How does a small protein hold on to a surface that is charged, polar and greasy all at once? The site on this Clp R domain-containing protein, from the Streptosporangiaceae, mixes arginines and acidic residues with threonines, histidines and hydrophobic side chains. A binder has to give each a suitable neighbor without burying polar groups that have no partner.

The target's sequence is: MLRGLIRRRKVLHRPLERLLTDRARKALEAAGREARILGDDHPTSRHLLAGLARRDDSVAVMVLTRLGVDAGRTRIRAPEADLRSIVGQARLQAAGLGHAYIGTEHLLLGLIRQEGPQALGVGLEETRTQVVAVLHGR

The starting design, a 74-residue minibinder, is: PDELYLFELDRILDAVDRRKRRARREGRRLEESDIAAILEEFFAEYEEEADPAALREVKGRHLELLSEIFLASQ

Backbone model:
Amino acid sequence: MLRGLIRRRKVLHRPLERLLTDRARKALEAAGREARILGDDHPTSRHLLAGLARRDDSVAVMVLTRLGVDAGRTRIRAPEADLRSIVGQARLQAAGLGHAYIGTEHLLLGLIRQEGPQALGVGLEETRTQVVAVLHGR
Amino acid sequence: PDELYLFELDRILDAVDRRKRRARREGRRLEESDIAAILEEFFAEYEEEADPAALREVKGRHLELLSEIFLASQ
């Protein structure tokens, strides 16, 4: 209990660069590069999905695979959520799980929370259930 | 319930990646013992919070998963 409260405080208050896993940081960097290559004025959920899909051995891609979503072949048609809002929600999702870090799984949860279930064809609750399952090796 | 939700797999994946790259620079292959040592480091934080049997089970499942990802392809 007390350690969970400490972890939540850390993830809510620490600078992002101290919280991101290398995989999550690289996914965000790739999202930024994708937006620039495409000539878009800022990165969105579409670019983040492309960034997450670069590796198949991240928790985010493991979860999407279990849900029947091919991250590399899926496109978000009408992205409404910008990257900044997704990262903000990822922090809240990490806090809700009692984590003191932001991994690719939290970026995925933030993406789905901000875009809604139609973006990838999977809902937030079922995705969170699969995140927990993957974290337990199941 | 907090104990079972706290396992930091995305961070563990990063750590195993770094260890595998280091092994390659040193002219050796990554071993199961490398992965086991990393798991001990990450799971030590939870030894006072979690049921020991549940902790052993999750640690074993992670060892199997990480071995499949990182050792089977060497």

Every structure and binding outcome here is a computer prediction, not a measurement. Each trial mutates the baseline, meaning the best design so far, and is compared with it. The mutations are always in the binder.

## Trial 1: position 11

What does R11Y do in the binder's first helix? Predicted binding is sharply reduced. The arginine lies against the target's Y101, but with tyrosine the binder cannot be placed reliably. A broad, stiff ring may fit poorly where a flexible chain does well. The baseline stands.

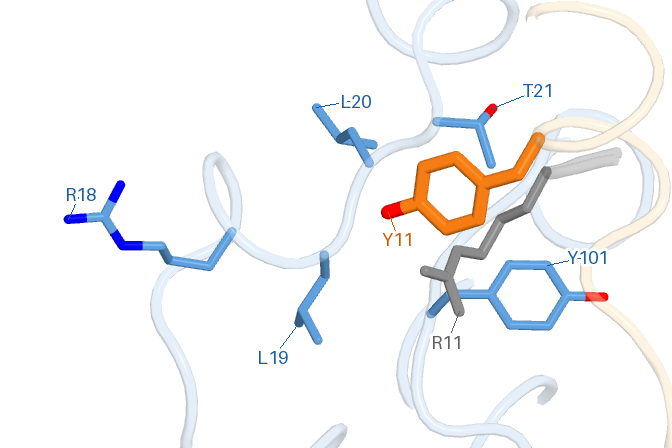
R11Y near target T21 and Y101, with the old side chain in gray, the new one in orange and target residues in blue. Dashes in these pictures mark polar contacts in a single prediction; the text counts only contacts that most of the models share.

## Trial 2: positions 5 and 7

How do Y5T and F7Y fare together? The calculation strongly disfavors them, and both are dropped. In the binder's opening loop, Y5 touches target V132 and H136 and makes a backbone hydrogen bond to H99, while F7 also leans on H136. The variant has no dependable pose, and either the lost ring or the added hydroxyl could be responsible.

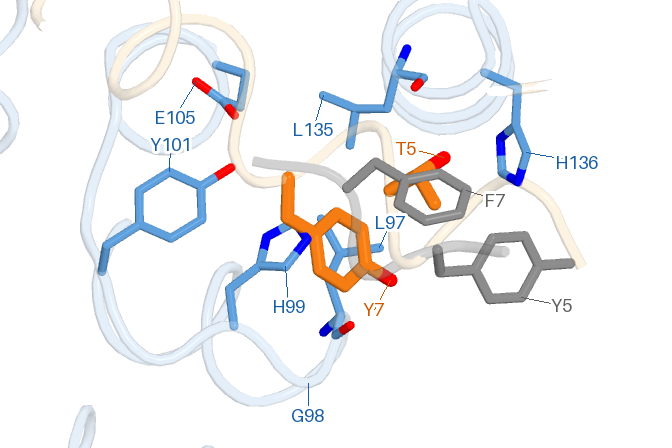
Y5T and F7Y overlaid on the earlier pose, near target H99, L135 and H136.

## Trial 3: position 10

Does the extra methylene of D10E matter? Yes, the variant is expected to be a much stronger binder, and it becomes the baseline.

Both acids hydrogen-bond to target T21 and T104 and to the backbone of V59 and T104, nestling by R23 and G103 despite the like charge of E105 nearby. With the partners unchanged, the inference is that glutamate reaches them with better geometry. The binder's Y5 also gains packing against target H99.

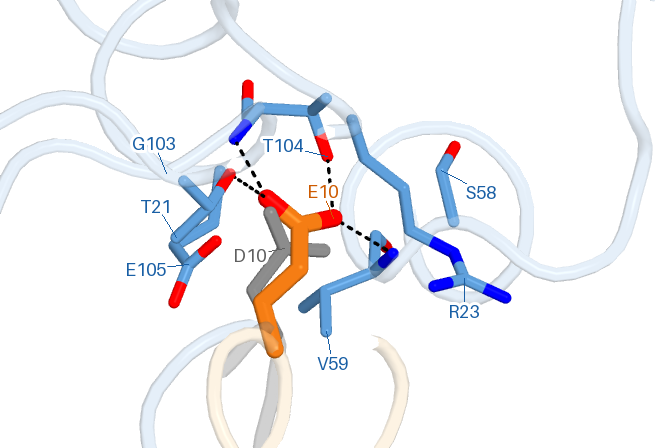
D10E among target T21, R23, V59, G103, T104 and E105.

## Trial 4: positions 4, 7, 8 and 45

What comes of L4A, F7M, E8A and E45M? The set scores far below the baseline and is discarded. Binder F7 covers target L135 and H136 and E8 rests on Y101, while L4 and E45 use their backbones to bond to target H136 and R3. No trustworthy complex emerges. Thinner packing along the loop is a plausible cause, though no single mutation can be blamed.

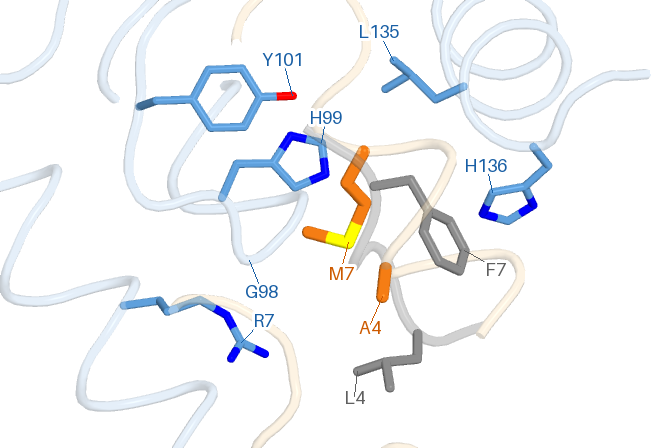
L4A and F7M near target H99, Y101, L135 and H136.

## Trial 5: position 70

What happens with F70Q, in the binder's third helix? It is a far poorer predicted binder, so the phenylalanine stays. That ring only grazes target R23, and glutamine only grazes D57. Binder Y5 loses its packing on target H99, while L9 and R61 gain contacts. These shifts do not explain so large a drop.

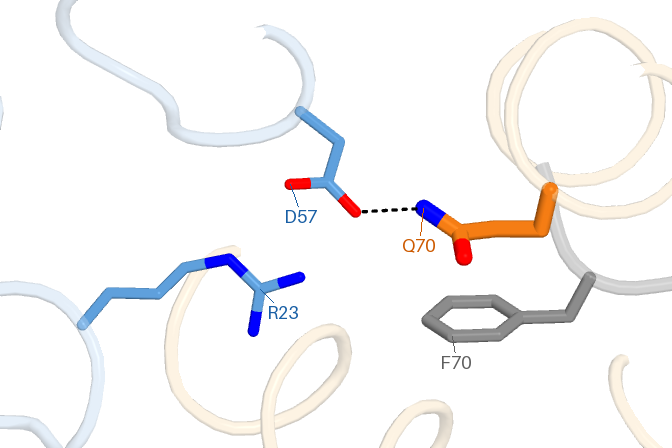
F70Q beside target R23 and D57.

## Trial 6: position 18

How does the binder respond to R18Y? Predicted binding is essentially unchanged, and the mutation is not adopted. The arginine forms a salt bridge with target D22, whereas tyrosine makes no lasting contact. The bridge seems dispensable, as ion pairs often are when water competes for both charges.

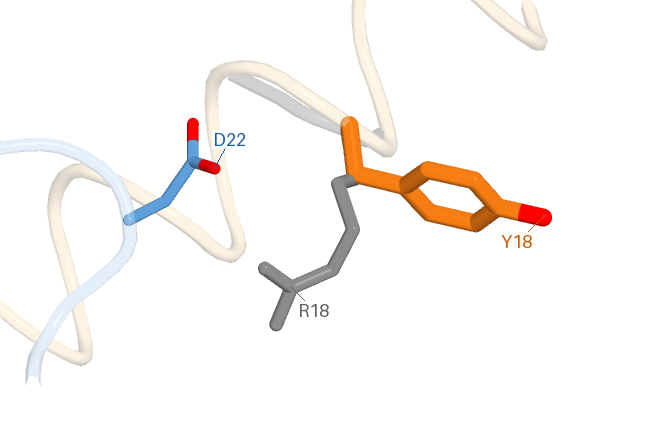
R18Y beside target D22.

## Trial 7: positions 6 and 61

What is the effect of L6Y with R61E? Predicted binding is greatly reduced, and neither is kept.

Locally, both look attractive. Tyrosine packs against target R7 and H99, where leucine only brushes R7, and glutamate removes a like-charge pairing with target R138. However, position 61 loses its hydrogen bond to the target's G137 backbone, and binder Y5, F7 and R11 lose their packing on H99, H136 and Y101, respectively. The new contacts may come at the expense of more useful ones.

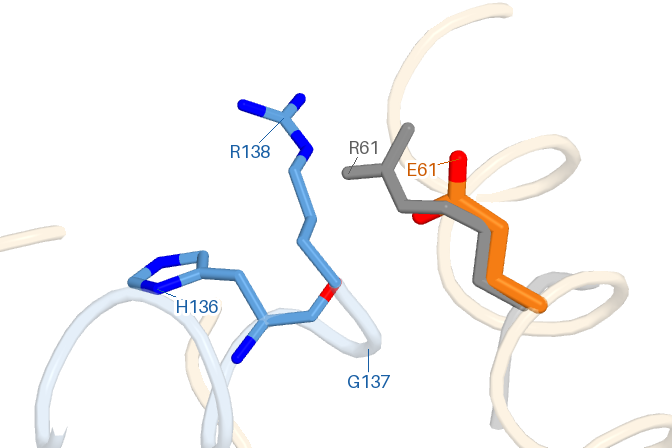
R61E beside target H136, G137 and R138.

## Trial 8: positions 10 and 49

Where do E10R and E49D lead? They score far below the baseline, which is retained. The binder adopts a different pose, with R10 pairing with target E125, close to R128, far from the glutamate's network around T21 and T104. D49 loses the contacts E49 makes with target R3 and R7. Arginine cannot accept hydrogen bonds as a carboxylate does, which could explain the move, but the two mutations are not separated.

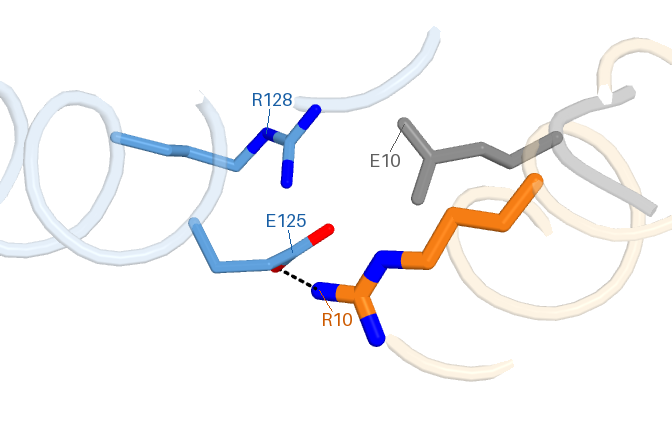
E10R near target E125 and R128, with the old binder overlaid on the new pose.

## Trial 9: positions 2, 3, 4 and 17

What about D2P, E3P, L4T and D17E together? Predicted binding is improved, and all four enter the baseline.

E17 keeps the aspartate's salt bridges to target R23 and R55 and remains close to D57. The prolines make little or no target contact, and T4 gives up the leucine's backbone bond to target H136. Binder L65 now packs on target M62, and R21 nears the similarly charged K26. A stiffer loop or a longer reach at 17 might help, but the credit belongs to the group.

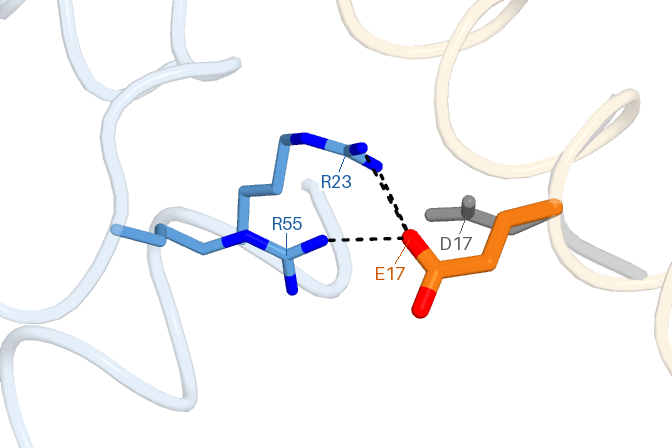
D17E beside target R23 and R55.

## Trial 10: position 8

What does shortening a side chain with E8D do? The calculation disfavors it heavily, so E8 remains. Aspartate still touches target Y101, but binder F7 comes away from L135 and H136, and E10 from G103. Despite new contacts by binder L6 and R61, the shorter acid appears to unsettle the way its neighbors sit.

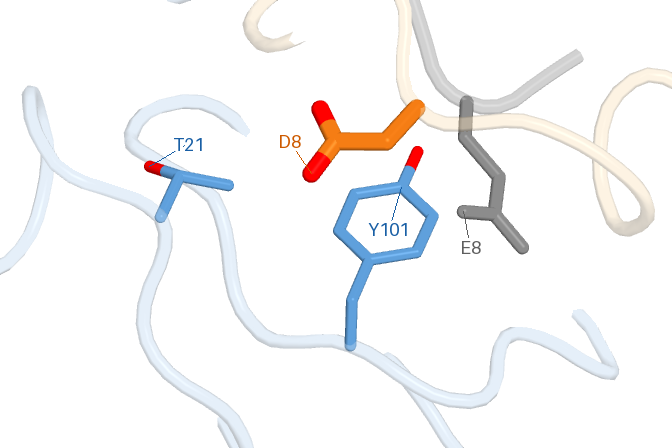
E8D near target T21 and Y101.

## Trial 11: position 14

How does D14H compare? It is expected to be a weaker binder and is set aside. Aspartate bonds to the backbone of target D22 and forms a salt bridge with R23, while histidine merely rests against D22. Binder R11 and R18 lose their target contacts too. The acid's polar bonds apparently outweigh any repulsion from D22.

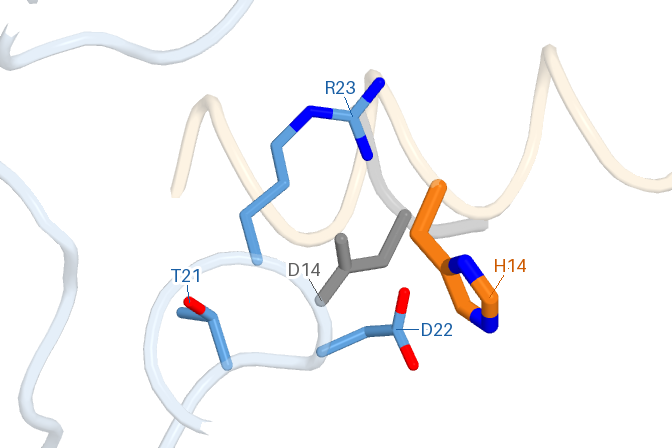
D14H beside target T21, D22 and R23.

## Trial 12: positions 2, 7, 9 and 11

What follows from P2H, F7D, L9V and R11E? The result is a much poorer predicted binder, leaving the baseline in place. Binder P2 has no stable contact, but F7 covers target L135 and H136, L9 meets V59, and R11 touches Y101 and the target's R18 backbone. The variant's placement is uncertain. Trading hydrophobic bulk for charge and a smaller side chain may be costly, although the effects cannot be untangled.

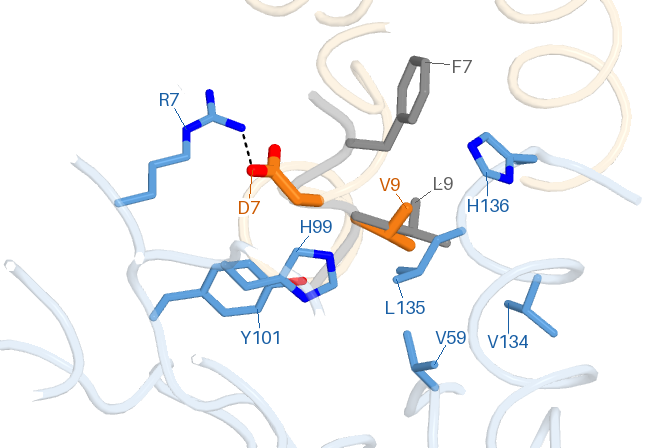
F7D and L9V near target V59, V134, L135 and H136.

## Trial 13: position 11

What does R11M change? It scores about level with the baseline, so arginine is retained. Methionine gives up the hydrogen bond to the target's R18 backbone but packs on both Y101 and T21, and binder T4 picks up contacts with target H99 and V132. Given the result for tyrosine, a slender, flexible shape seems to matter more here than positive charge.

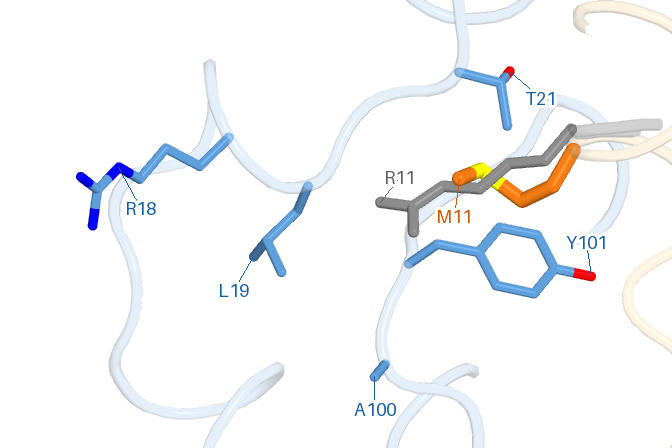
R11M near target R18, T21 and Y101.

## Trial 14: positions 10, 13, 18 and 61

How do E10P, L13F, R18F and R61K fare? Predicted binding falls steeply, and none is carried forward. No reliable pose is found. Proline cannot supply E10's hydrogen bonds and may distort the helix, while phenylalanine adds bulk where L13 meets target R23 and M62. The arginines' contacts with target D22 and G137 are also at stake, so the cause remains open.

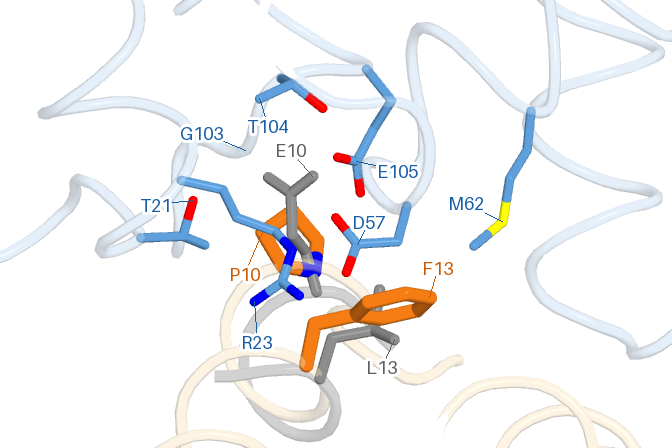
E10P and L13F overlaid on the earlier pose, near target T21, R23, M62 and T104.

## Trial 15: positions 17 and 46

What do E17Q and Y46I bring? The calculation favors the pair, and both join the baseline.

Glutamine replaces the salt bridges to target R23 and R55 with hydrogen bonds, and no longer sets a negative charge beside D57. Isoleucine loses the tyrosine's packing on target R7, and the E49 bridge to R7 and binder R11's bond to the target backbone also go. Meanwhile, binder T4 settles onto target V132 and L135 and hydrogen-bonds to H136. Relief of repulsion is an appealing explanation, but neither mutation is tested alone.

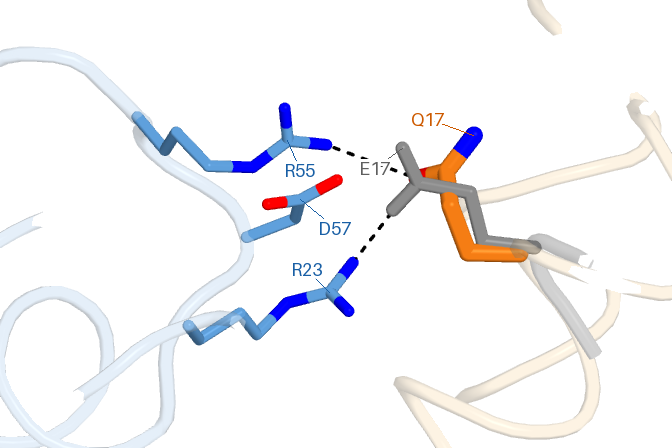
E17Q among target R23, R55 and D57.

## Trial 16: position 9

What is the outcome of L9Y? The variant is expected to be a far weaker binder, so leucine stays. Leucine fits against target V59 and V134, whereas tyrosine touches V59 and L135. Binder F7 loses its own contact with L135, and T4 and Y5 lose packing as well, though E8 and H62 gain some. The larger ring probably crowds the loop.

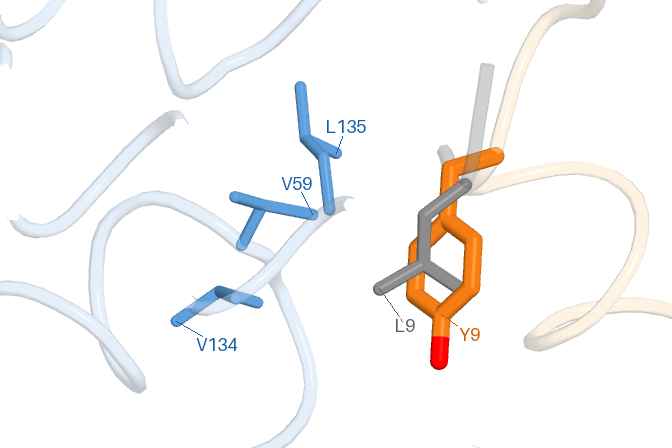
L9Y near target V59, V134 and L135.

## Trial 17: positions 4, 10, 14 and 21

What do T4V, E10Y, D14H and R21L do together? They score far below the baseline and are dropped, with no convincing complex predicted. R21L removes a like charge near target K26, but the others remove the hydroxyl by target H136 and the acids facing T21, T104 and R23. D14H is unfavorable alone on an earlier baseline, and the rest may add to that cost.

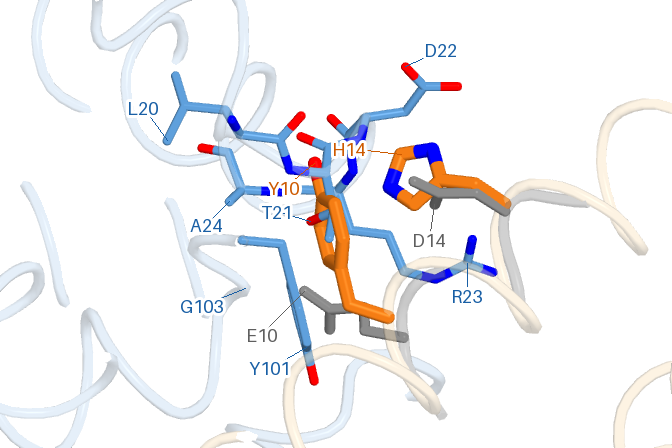
E10Y and D14H overlaid on the earlier pose, near target T21, D22 and R23.

## Trial 18: positions 10, 13, 14 and 17

How does the first helix take E10L, L13M, D14M and Q17N? The combination is strongly disfavored by the calculation and is not kept. The binder has no well-defined position. Greasy side chains replace the two acids, L13's fit on target R23 and M62 is altered, and the amide facing R23 and R55 is shortened. Unsatisfied polar groups on the target are a likely cause, though individual contributions are unknown.

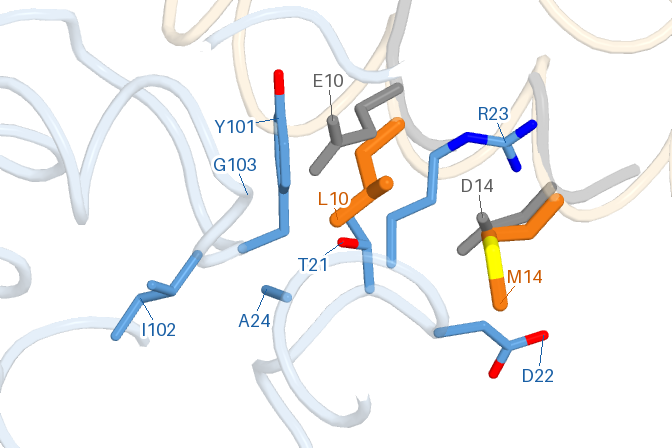
E10L and D14M overlaid on the earlier pose, near target T21, D22, R23 and G103.

## Trial 19: position 2

What happens with P2E? Predicted binding is reduced by a wide margin, and proline stays. Either residue only skims target H136, so direct contact explains little. Binder T4 loses its packing on target L135 and its hydrogen bond to H136, and R61 leaves R138, although E49 regains contacts with target R3 and R7. Proline may help by holding this version of the loop in shape.

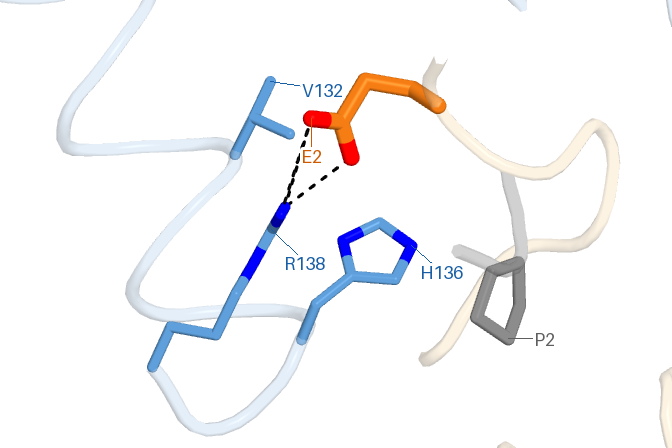
P2E near target V132, H136 and R138, with the two binders superposed.

## What the target wants

The best design overall is the one from trial 15: PPPTYLFELERILDAVQRRKRRARREGRRLEESDIAAILEEFFAEIEEEADPAALREVKGRHLELLSEIFLASQ

It differs from the start by D2P, E3P, L4T, D10E, D17Q and Y46I. It is a far better predicted binder, with a confidently modelled interface.

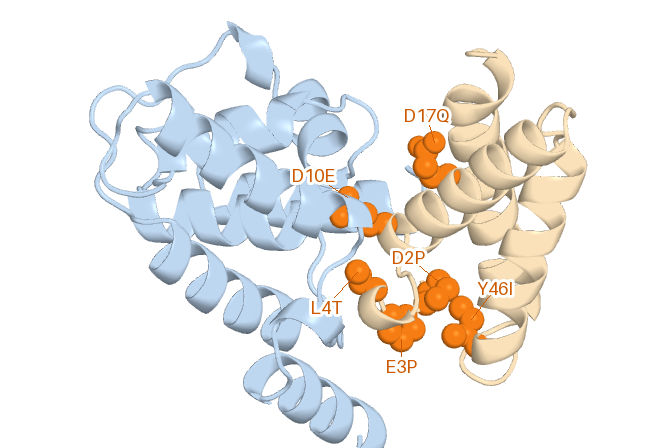
The final complex, with the target in pale blue, the binder in pale orange and side chains that differ from the start as orange spheres.

The predictions favor a polar core on the binder's first helix. Position 10 does best with glutamate, bonding to target T21, T104 and the V59 backbone, and position 14 with aspartate, facing R23 and the D22 backbone. Glutamine at 17 suits target R23 and R55 without a charge beside D57, though its benefit is seen only together with Y46I.

Around that core, the calculation favors close packing: leucine at 9 against target V59 and V134, glutamate over aspartate at 8, and a flexible arginine or methionine at 11 on Y101. It also favors keeping proline at 2 and phenylalanine at 70, which hardly touch the target. The best design has T4 and F7 on target L135 and H136, and L13 on R23 and M62, but these are never varied alone. The salt bridge from binder R18 appears optional.

The predictions argue against tyrosine at 9 or 11, against giving up the acids at 10 and 14, and against new contacts that pull the opening loop off the target's L135 and H136.